Target: CBS domain-containing protein from *Patulibacter*, MSTSFRQTLSETRARDVMHSPVVACDPATDLRDVAAAMAQHRIHAVIVDGISHDPPGDRLVWAVVSDLDLVRASVNVAAGTVAADVSATPVVCVDDTDDLVVVAAALAENDCTHAVVTDGVRPVGVISTLDIVAALVADDRIATA

Starting antibody, heavy and light variable domains, each numbered sequentially along its chain: VH: QVQLVQSGGGVVQPGRSLKLSCLASGYTFTNDWMNWVKQRPGRGLEWIGRIHMLADVTHYNQDFKDRFTISRDKSKNTLYLQMNSLRPEDTAVYYCARQVGGGLSDWGQGTLVTVSS VL: DIQMTQSPSTLSASVGDRVTITCKASENVRSYLSWYQQKPGKAPKLLIYGASNLQTGVPSRFSGSGSGTDFTLTISSLQPDDFATYYCGQSFSRVLTFGQGTKVEVK

The predicted pose of the binder on its target:
């Protein structure tokens, strides 16, 4: 029974259940436009595309504005606030070829409900704990109803 | 910056075992795959397997799965390769490599293993 | 397993030449293709990831192209530092595989 859950998750990749494509914006996008995009697409996060001048490091840096980031900012938002001002490094990233065992471990270790899914280069989707649960239910080998 | 420092190699007789180590520094435990890669003298790169440092999920090249075991110790930030029943064709340089995003971005310096009678 | 076949196996070239190395996958690997450079006695070095993305610190004369099964590494103007062996590798599968290598040597 426990091996059935792990087997089901190990047979499914993040790309198979992720929500795609991502909604993205430039770092200079007005925060109100970010909020409008979230409301329009009914999403919890917007990707802030890479920075033209990366800090010292090996790869392009991108960031996330979450619905929580927007709520926090709404308490003290100043005129002219842009996506870059409220964005943060994503807590959890996974590759779209990773199986759901890997995704579940990453979410659980970080106490997160959502992960950004990448293609090894750029964000390509978002996956949630609910998507993992849905994958378990969809497998006829473990469903009882 | 990320540094991978390898140890544990040497000269051993056929049939013996050896455990290689790869110590990572310059980062804390992350959501990364760590890989082992073999290179025989004058030959190409041959992937052995990988372990996900967080999930403890392993994948193996079937040619190595029955004799080689990949493990890690999170408290020591160290990756291991246990090699059993060594053969002369296992004589090679062994690399550990960190997989971030789409490629093997950080490599250890390599560990020479020589199997001869 | 996904087999990776590089062409050519050996290539003689002069400084300033445009060098092209190809890599063919036995199955569709999307853009999960990387290129590595290796000099004698050294560990491989990542040049290109995601088929076409230049790793930080790699000179812009290196470029990668392709998707699916057919991939190309190009050096636009070969420099003395570029005489080395080059490998492609796919990471689409759970089992990673490398091409057999292409040695670029002095003509």
């Amino acid at each position: 029974m426990s091996t059935s859950f792990r087997q089901t998750l190990s047979e499914t990749r993040a790309r198979d259940v992720m929500h795609s494509p991502v909604v993205a914006c430039d770092p200079a996008t007005d925060l109100r436009d970010v909020a409008a995009a979230m409301a329009q697409h009914r999403i919890h996060a917007v990707i802030v595309d890479g920075i033209s001048h990366d800090p010292p490091g090996d790869r392009l840096v991108w960031a996330v504005v979450s619905d929580l980031d927007l709520v926090r900012a709404s308490v003290n938002v100043a005129a002219g606030t842009v996506a870059a001002d409220v964005s943060a490094t994503p807590v959890v990233c996974v590759d779209d070829t990773d199986d759901l065992v890997v995704v579940a471990a990453a979410l659980a270790e970080n106490d997160c409900t959502h992960a950004v899914v990448t293609d090894g280069v750029r964000p390509v989707g978002v996956i949630s704990t609910l998507d993992i649960v849905a994958a378990l239910v969809a497998d006829d080998r473990i469903a009882t109803a | 910056q990320v540094q991978l420092v390898q140890s544990g190699g040497g000269v051993v007789q056929p049939g013996r075992s050896l455990k290689l180590s790869c110590l990572a520094s310059g980062y804390t435990f992350t959501n990364d795959w760590m890989n082992w890669v073999k290179q025989r003298p004058g030959r190409g790169l041959e992937w052995i397997g990988r372990i996900h440092m967080l999930a403890d999920v392993t994948h193996y090249n079937q040619d190595f799965k029955d004799r080689f075991t990949i493990s890690r110790d999170k408290s020591k930030n160290t990756l291991y390769l246990q090699m059993n029943s060594l053969r002369p064709e296992d004589t090679a340089v062994y690399y550990c490599a960190r997989q971030v995003g789409g490629g093997l971005s950080d490599w250890g310096q390599g560990t020479l293993v020589t199997v001869s009678s | 397993d996904i087999q990776m076949t590089q062409s050519p196996s050996t290539l003689s070239a002069s400084v300033g030449d445009r060098v092209t190395i190809t890599c063919k996958a036995s199955e569709n690997v999307r853009s999960y293709l990387s290129w590595y450079q290796q000099k004698p006695g050294k560990a491989p070095k990542l040049l290109i990831y995601g088929a076409s993305n230049l790793q930080t610190g790699v000179p812009s004369r290196f470029s990668g192209s392709g998707s699916g099964t057919d991939f190309t590494l190009t050096i636009s103007s070969l420099q003395p530092d570029d005489f080395a062996t080059y490998y492609c590798g796919q990471s689409f599968s759970r089992v990673l595989t490398f091409g057999q290598g292409t040695k670029v040597e002095v003509k």

Every structure and outcome here is computed, not measured: the poses are predicted, and each design is judged by how its modelled interface scores.

### Heavy Asn31 to His, light Gly50 to Tyr

In the starting design, heavy Asn31 in CDR-H1 uses its side chain to hydrogen-bond to the backbone of target Cys93. Light Gly50 in CDR-L2 only grazes target Val121. What happens when Asn31 becomes His and Gly50 becomes Tyr?

The calculation disfavors the pair, so the starting design remains the best design so far. His31 now packs against Cys93 without the hydrogen bond, and Tyr50 rests on target Asp119. The pose shifts: light Tyr32 loses its hydrogen bond to and packing on target Asp95, and light Asn53 leaves Val121. Losing the polar contact at Cys93 may contribute, though the two mutations cannot be separated.

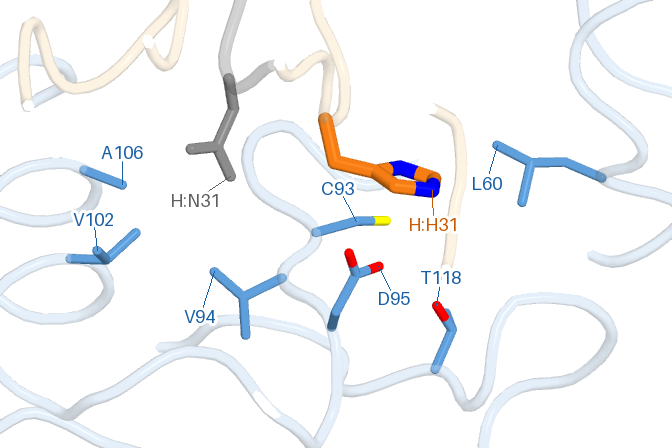
Close-up of heavy Asn31 to His, with the old side chain in gray, the new one in orange and target residues, including Cys93, Val94 and Val102, in blue. In every panel, a dashed line is a polar contact in that particular model; the text goes by what most predictions agree on, which may be fewer bonds.

### Heavy Trp33 to Tyr, heavy Ala55 to Ile

Heavy Trp33 in CDR-H1 hydrogen-bonds to target Asp98 and packs on target Val102. Heavy Ala55 in CDR-H2 lies against the same valine. Can Tyr replace the Trp while Ile replaces the Ala?

The modelled interface deteriorates sharply, and the starting design stays in place. The prediction no longer settles on a reliable pose, so there are no new contacts to read. Ile is bulkier than Ala and may crowd Val102, but Trp33 changes at the same time and could matter as much.

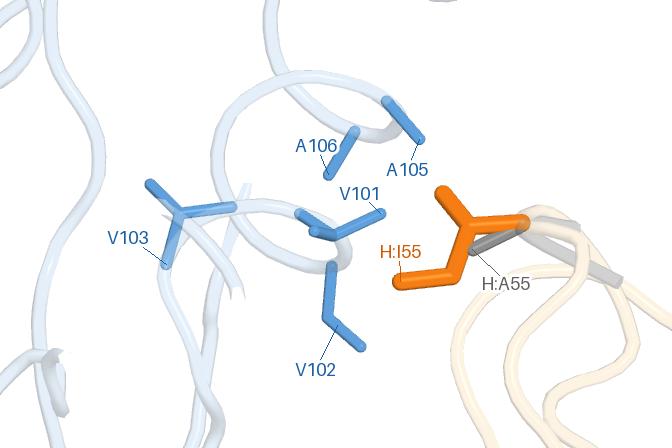
Close-up of heavy Ala55 to Ile, laid onto the earlier design's pose, with target Val101, Val102, Ala105 and Ala106.

### Heavy Gly102 to Ala, light Tyr32 to Ile

Light Tyr32 in CDR-L1 hydrogen-bonds to target Asp95 and Asp96, and packs on Asp95, Thr97 and Asp119. Heavy Gly102 in CDR-H3 makes only marginal contact with target Gly120. What do Ile at light 32 and Ala at heavy 102 do together?

They are strongly disfavored by the calculation, leaving the best design so far unchanged. The binding pose becomes uncertain, and with it any new contacts. One plausible reason is that Ile, being nonpolar, cannot replace Tyr's hydrogen bonds to the aspartates. The small change at Gly102 may also play a part.

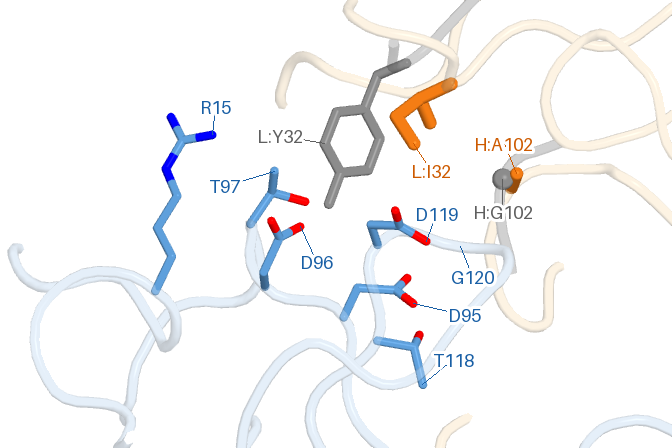
Close-up of light Tyr32 to Ile and heavy Gly102 to Ala, with target Asp95, Asp96, Thr97, Asp119 and Gly120.

### Heavy Gly102 to Thr, light Tyr32 to Trp

The same two positions change, again from the starting design, with the same old contacts: Tyr32 among the aspartates, Gly102 beside Gly120. This time light Tyr32 becomes Trp, which keeps an aromatic ring, and heavy Gly102 becomes Thr. Is aromaticity enough?

Not in this combination: the modelled interface is again much worse, and the starting design is kept. No dependable pose emerges. Thr is larger than Gly, so a tight fit at heavy 102 is one possible explanation, but the change at light 32 prevents a firm assignment.

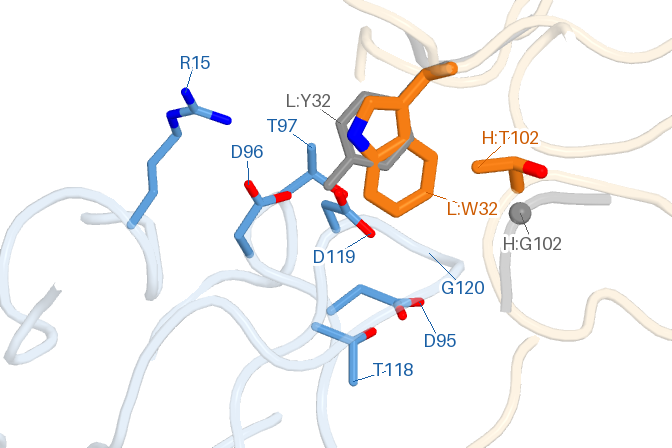
Close-up of light Tyr32 to Trp and heavy Gly102 to Thr, with target Asp95, Asp96, Thr97, Asp119 and Gly120.

### Light Gln55 to Lys

Light Gln55 in CDR-L2 has no lasting contact with the target. Does it matter if this neutral side chain becomes a positively charged Lys?

The calculation is essentially indifferent, and the mutation is not carried forward. Lys55 has no lasting target contact either. A side chain that touches nothing before or after the change has little obvious means of altering the interface.

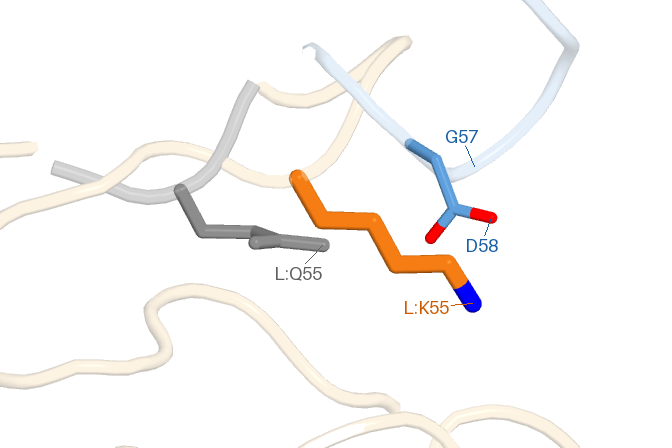
Close-up of light Gln55 to Lys, with target Gly57 and Asp58.

### Heavy Asn31 to Leu, heavy His59 to Arg

Heavy Asn31 still hydrogen-bonds to the backbone of Cys93, while heavy His59 in CDR-H2 only brushes target Asp99. Suppose Asn31 becomes the nonpolar Leu, and His59 becomes Arg, whose positive charge could in principle suit the aspartate. Which way does the balance go?

It goes heavily against the design, so the start remains the best. The predicted pose is not trustworthy enough to show whether Arg59 ever meets Asp99. Leu cannot make Asn31's side-chain hydrogen bond, which may be part of the cost, but the pair does not isolate it.

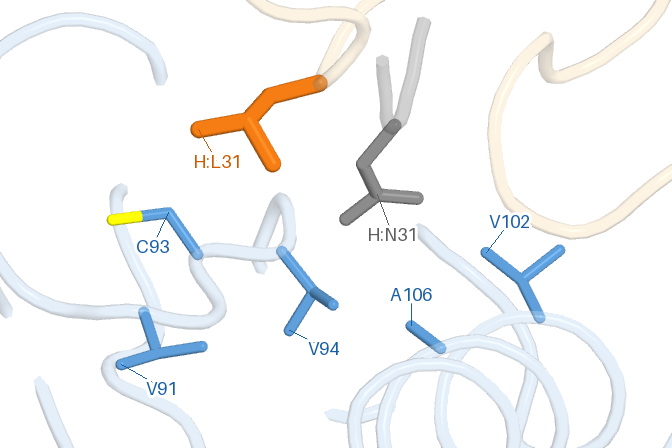
Close-up of heavy Asn31 to Leu, with target Val91, Cys93, Val94, Val102 and Ala106.

### Light Phe92 to Ala

Light Phe92 in CDR-L3 does two things: its backbone hydrogen-bonds to target Arg13, and its ring packs on target Thr97. What becomes of the interface if the ring is cut back to Ala?

This mutation is favored by the calculation, and light Ala92 is carried forward into the best design so far. The backbone hydrogen bond to Arg13 survives, while the packing on Thr97 disappears. Elsewhere, heavy Leu54 loses contact with target Ala106. The large nonpolar ring may simply have been a poor match for this polar spot; the contacts show no new interaction that would explain the gain.

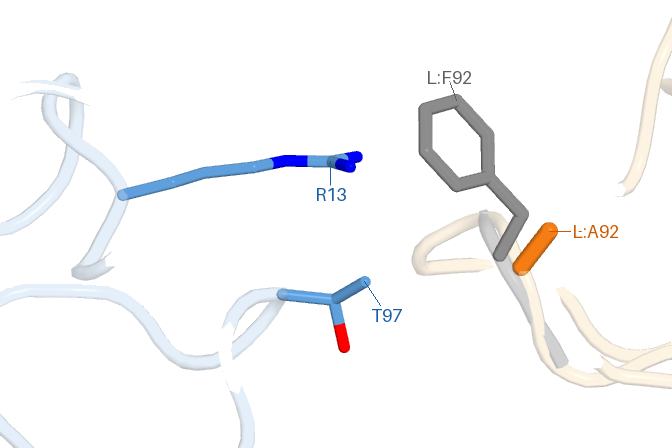
Close-up of light Phe92 to Ala, with target Arg13 and Thr97.

### Heavy Asn31 to Trp, light Ala92 to Pro

Heavy Asn31 keeps its hydrogen bond to the backbone of Cys93, and light Ala92 keeps its backbone hydrogen bond to Arg13. Could a large aromatic Trp serve at heavy 31, alongside a rigid Pro at light 92?

The modelled interface deteriorates badly, so Asn31 and Ala92 stay. The prediction offers no reliable new contacts. Trp is far larger than Asn and may not fit beside Cys93, although Pro could equally have disturbed the light-chain loop.

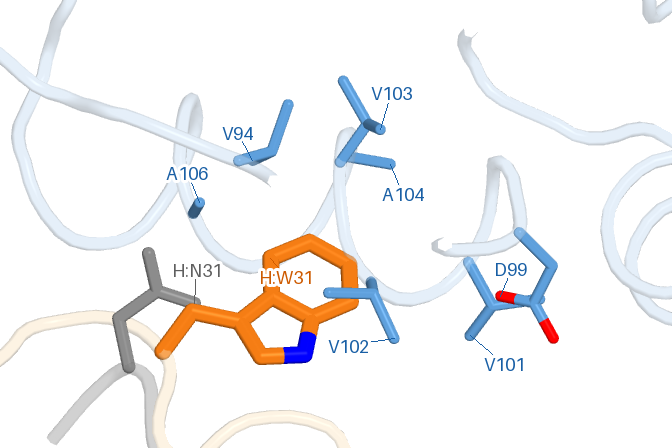
Close-up of heavy Asn31 to Trp, laid onto the earlier design's pose, with target Val94, Asp99, Val102 and Ala106.

### Heavy Leu54 to Lys, light Arg30 to Gln

Heavy Leu54 in CDR-H2 now packs on target Ala105 and Glu109. Light Arg30 in CDR-L1 forms a salt bridge with target Asp96, but also packs against target Arg15, which carries the same charge. What follows if Leu54 becomes Lys and Arg30 becomes the neutral Gln?

The pair is strongly disfavored, and both original residues are retained. The pose cannot be read with confidence. Gln has no charge with which to keep the salt bridge to Asp96, a possible loss, but Lys54 arrives in the same design and may share the blame.

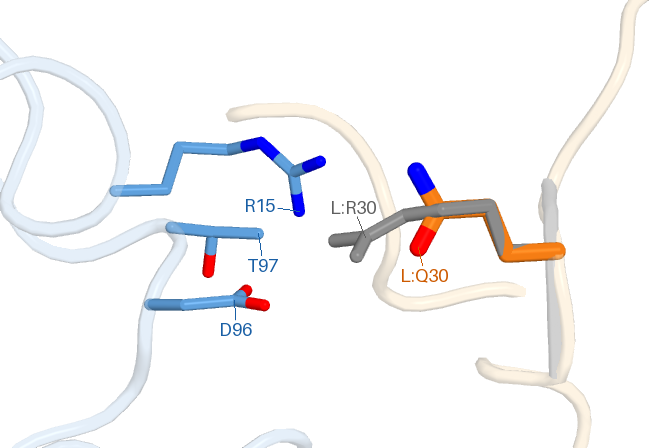
Close-up of light Arg30 to Gln, laid onto the earlier design's pose, with target Arg15, Asp96 and Thr97.

### Heavy Gly101 to Arg

Heavy Gly101 in CDR-H3 has only slight contact with target Gly120. Does a long, positively charged Arg make better use of this position?

On its own here, it is disfavored by the calculation, and Gly101 remains. Arg101 packs on Gly120 but also sits close to target Arg59. Two positive charges near each other repel, which is a likely reason for the worse result.

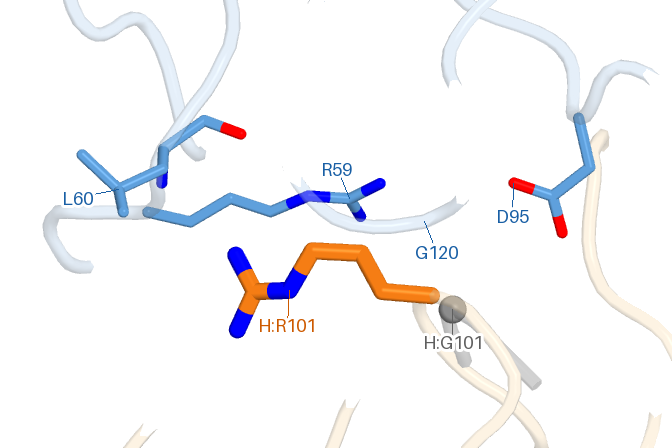
Close-up of heavy Gly101 to Arg, with target Arg59, Leu60, Asp95 and Gly120.

### Heavy Asn31 to Met

Heavy Asn31 is still hydrogen-bonded to the backbone of Cys93. Here it changes alone, to Met, a flexible nonpolar side chain. Can packing make up for the polar contact?

The calculation says no, and Asn31 is kept. Met31 does pack on target Val92 and Ala106, but the hydrogen bond to Cys93 is gone, and heavy Ala55 loses its packing on target Val101. The new nonpolar contacts appear not to repay the lost hydrogen bond.

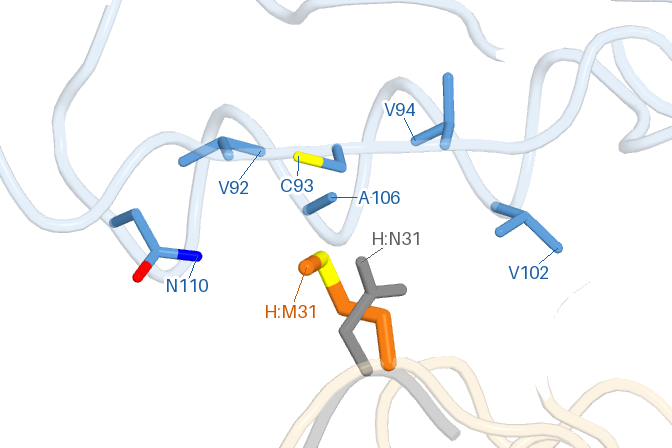
Close-up of heavy Asn31 to Met, with target Val92, Cys93, Val102 and Ala106.

### Light Tyr32 to Lys, light Asn53 to Ser

Light Tyr32 hydrogen-bonds to Asp95, Asp96 and the backbone of Asp119, and packs on those residues and Thr97. Light Asn53 in CDR-L2 packs on Val121. What if Tyr32 becomes Lys and Asn53 becomes the smaller Ser?

The modelled interface improves, and both mutations join the best design so far. Lys32 forms salt bridges with Asp95 and Asp96 and keeps the hydrogen bond to the backbone of Asp119; Ser53 only skims Val121. Nearby, light Arg94 gains a salt bridge and heavy His59 a hydrogen bond, both with Asp99. Leu54 regains Ala106, while heavy Ala55 gives up Val101. A positive charge suits this acidic patch, which probably helps, though Ser53's share is unknown.

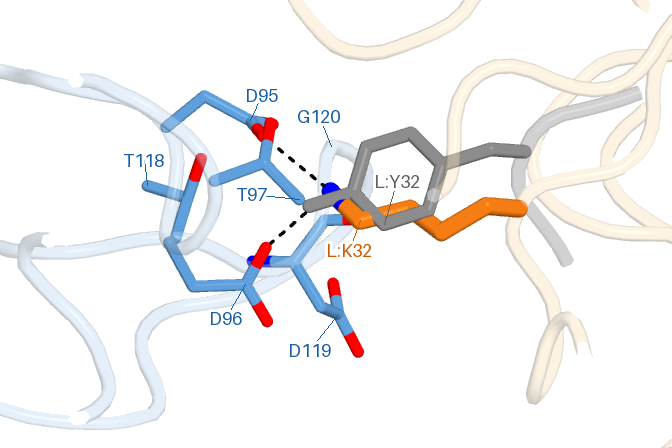
Close-up of light Tyr32 to Lys, with target Asp95, Asp96, Thr97, Asp119 and Gly120.

### Heavy Leu54 to Ser, light Arg94 to Thr

Heavy Leu54 packs on Ala105, Ala106 and Glu109. The side chain of light Arg94 in CDR-L3 hydrogen-bonds to the backbone of target Ser10 and forms a salt bridge with Asp99. How much is lost if they become Ser and Thr?

On balance, almost nothing: the calculation rates the two designs about equal, and the mutations are not carried forward. Ser54 hydrogen-bonds to Glu109, while Thr94 hardly reaches Arg13. Heavy Lys74 gains a salt bridge with Glu109 and Ala55 regains Val101, but His59 loses Asp99 and light Ala92 loses Arg13. New polar contacts may offset the lost ones.

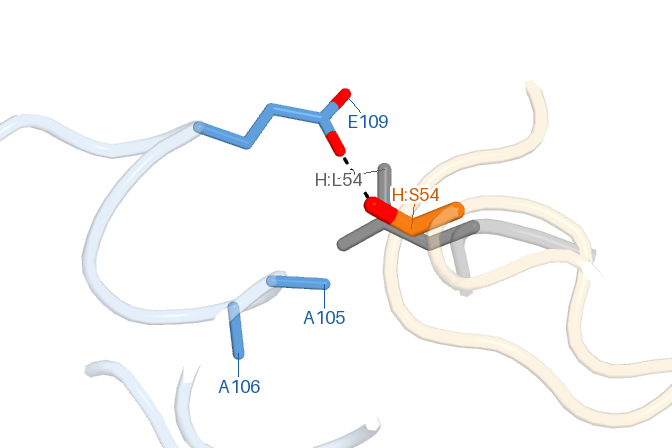
Close-up of heavy Leu54 to Ser, with target Ala105, Ala106 and Glu109.

### Heavy Gly101 to Arg, light Ala92 to Asp

Heavy Gly101, which lightly touches Asp95 and Gly120, becomes Arg once more, now in a design carrying light Lys32 and Ser53. Light Ala92, whose backbone hydrogen-bonds to Arg13, becomes Asp. Does the new setting change the answer for Arg101?

This time the design is favored, and both mutations are kept. Arg101 forms a salt bridge with target Asp58, hydrogen-bonds to the backbone of Arg59 and packs on Gly120. Asp92 retains the backbone hydrogen bond to Arg13. The salt bridge, absent when Arg101 was tried before, may account for some of the gain, but Asp92 and the altered background leave the credit undivided.

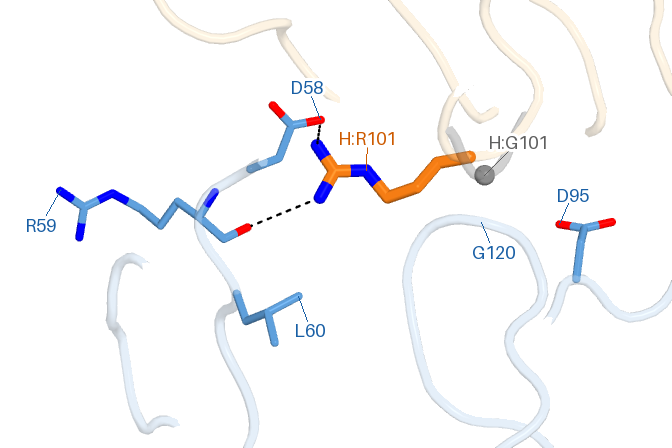
Close-up of heavy Gly101 to Arg, with target Asp58, Arg59, Leu60, Asp95 and Gly120.

### What does this target want from a binder?

The last design is the best overall, and the calculation rates it far above the start. It carries heavy Gly101 to Arg and light Tyr32 to Lys, Asn53 to Ser and Phe92 to Asp: VH: QVQLVQSGGGVVQPGRSLKLSCLASGYTFTNDWMNWVKQRPGRGLEWIGRIHMLADVTHYNQDFKDRFTISRDKSKNTLYLQMNSLRPEDTAVYYCARQVRGGLSDWGQGTLVTVSS VL: DIQMTQSPSTLSASVGDRVTITCKASENVRSKLSWYQQKPGKAPKLLIYGASSLQTGVPSRFSGSGSGTDFTLTISSLQPDDFATYYCGQSDSRVLTFGQGTKVEVK

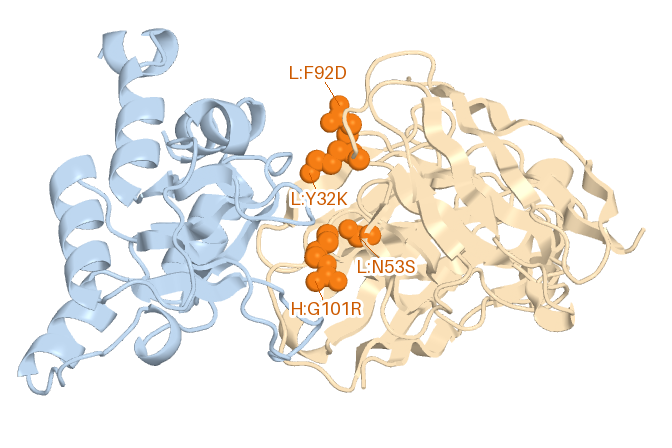
The whole final complex, with the target in pale blue, the binder in pale orange and the side chains that differ from the start as orange spheres.

The predictions favor positive charge facing the target's acidic loops. Light Lys32 meets Asp95 and Asp96, light Arg30 meets Asp96, and heavy Arg101 can meet Asp58. Placement matters, because the target also has arginines: Arg101 alone, close to Arg59, was disfavored in the earlier background.

Heavy 31 calls for a side chain that can hydrogen-bond to the backbone of Cys93. Asn does so, and His, Leu, Trp and Met were all disfavored there, Met even as a single mutation. Heavy Trp33 and Ala55 are best left alone around Val102, since changing them together was costly, though which one matters more is unresolved. Heavy Gly102 also deserves caution: Ala and Thr both accompanied large losses, but always alongside a change at light 32.

At light 92, the predictions favor trimming Phe to Ala, and Asp is accepted in the final combination; Pro appeared only in a poor pairing. Heavy 54 and light 94 look more forgiving, since Ser and Thr together left the outcome about level, while Lys at heavy 54 fared badly beside the loss of Arg30. Light 55, which touches nothing, offers little to gain.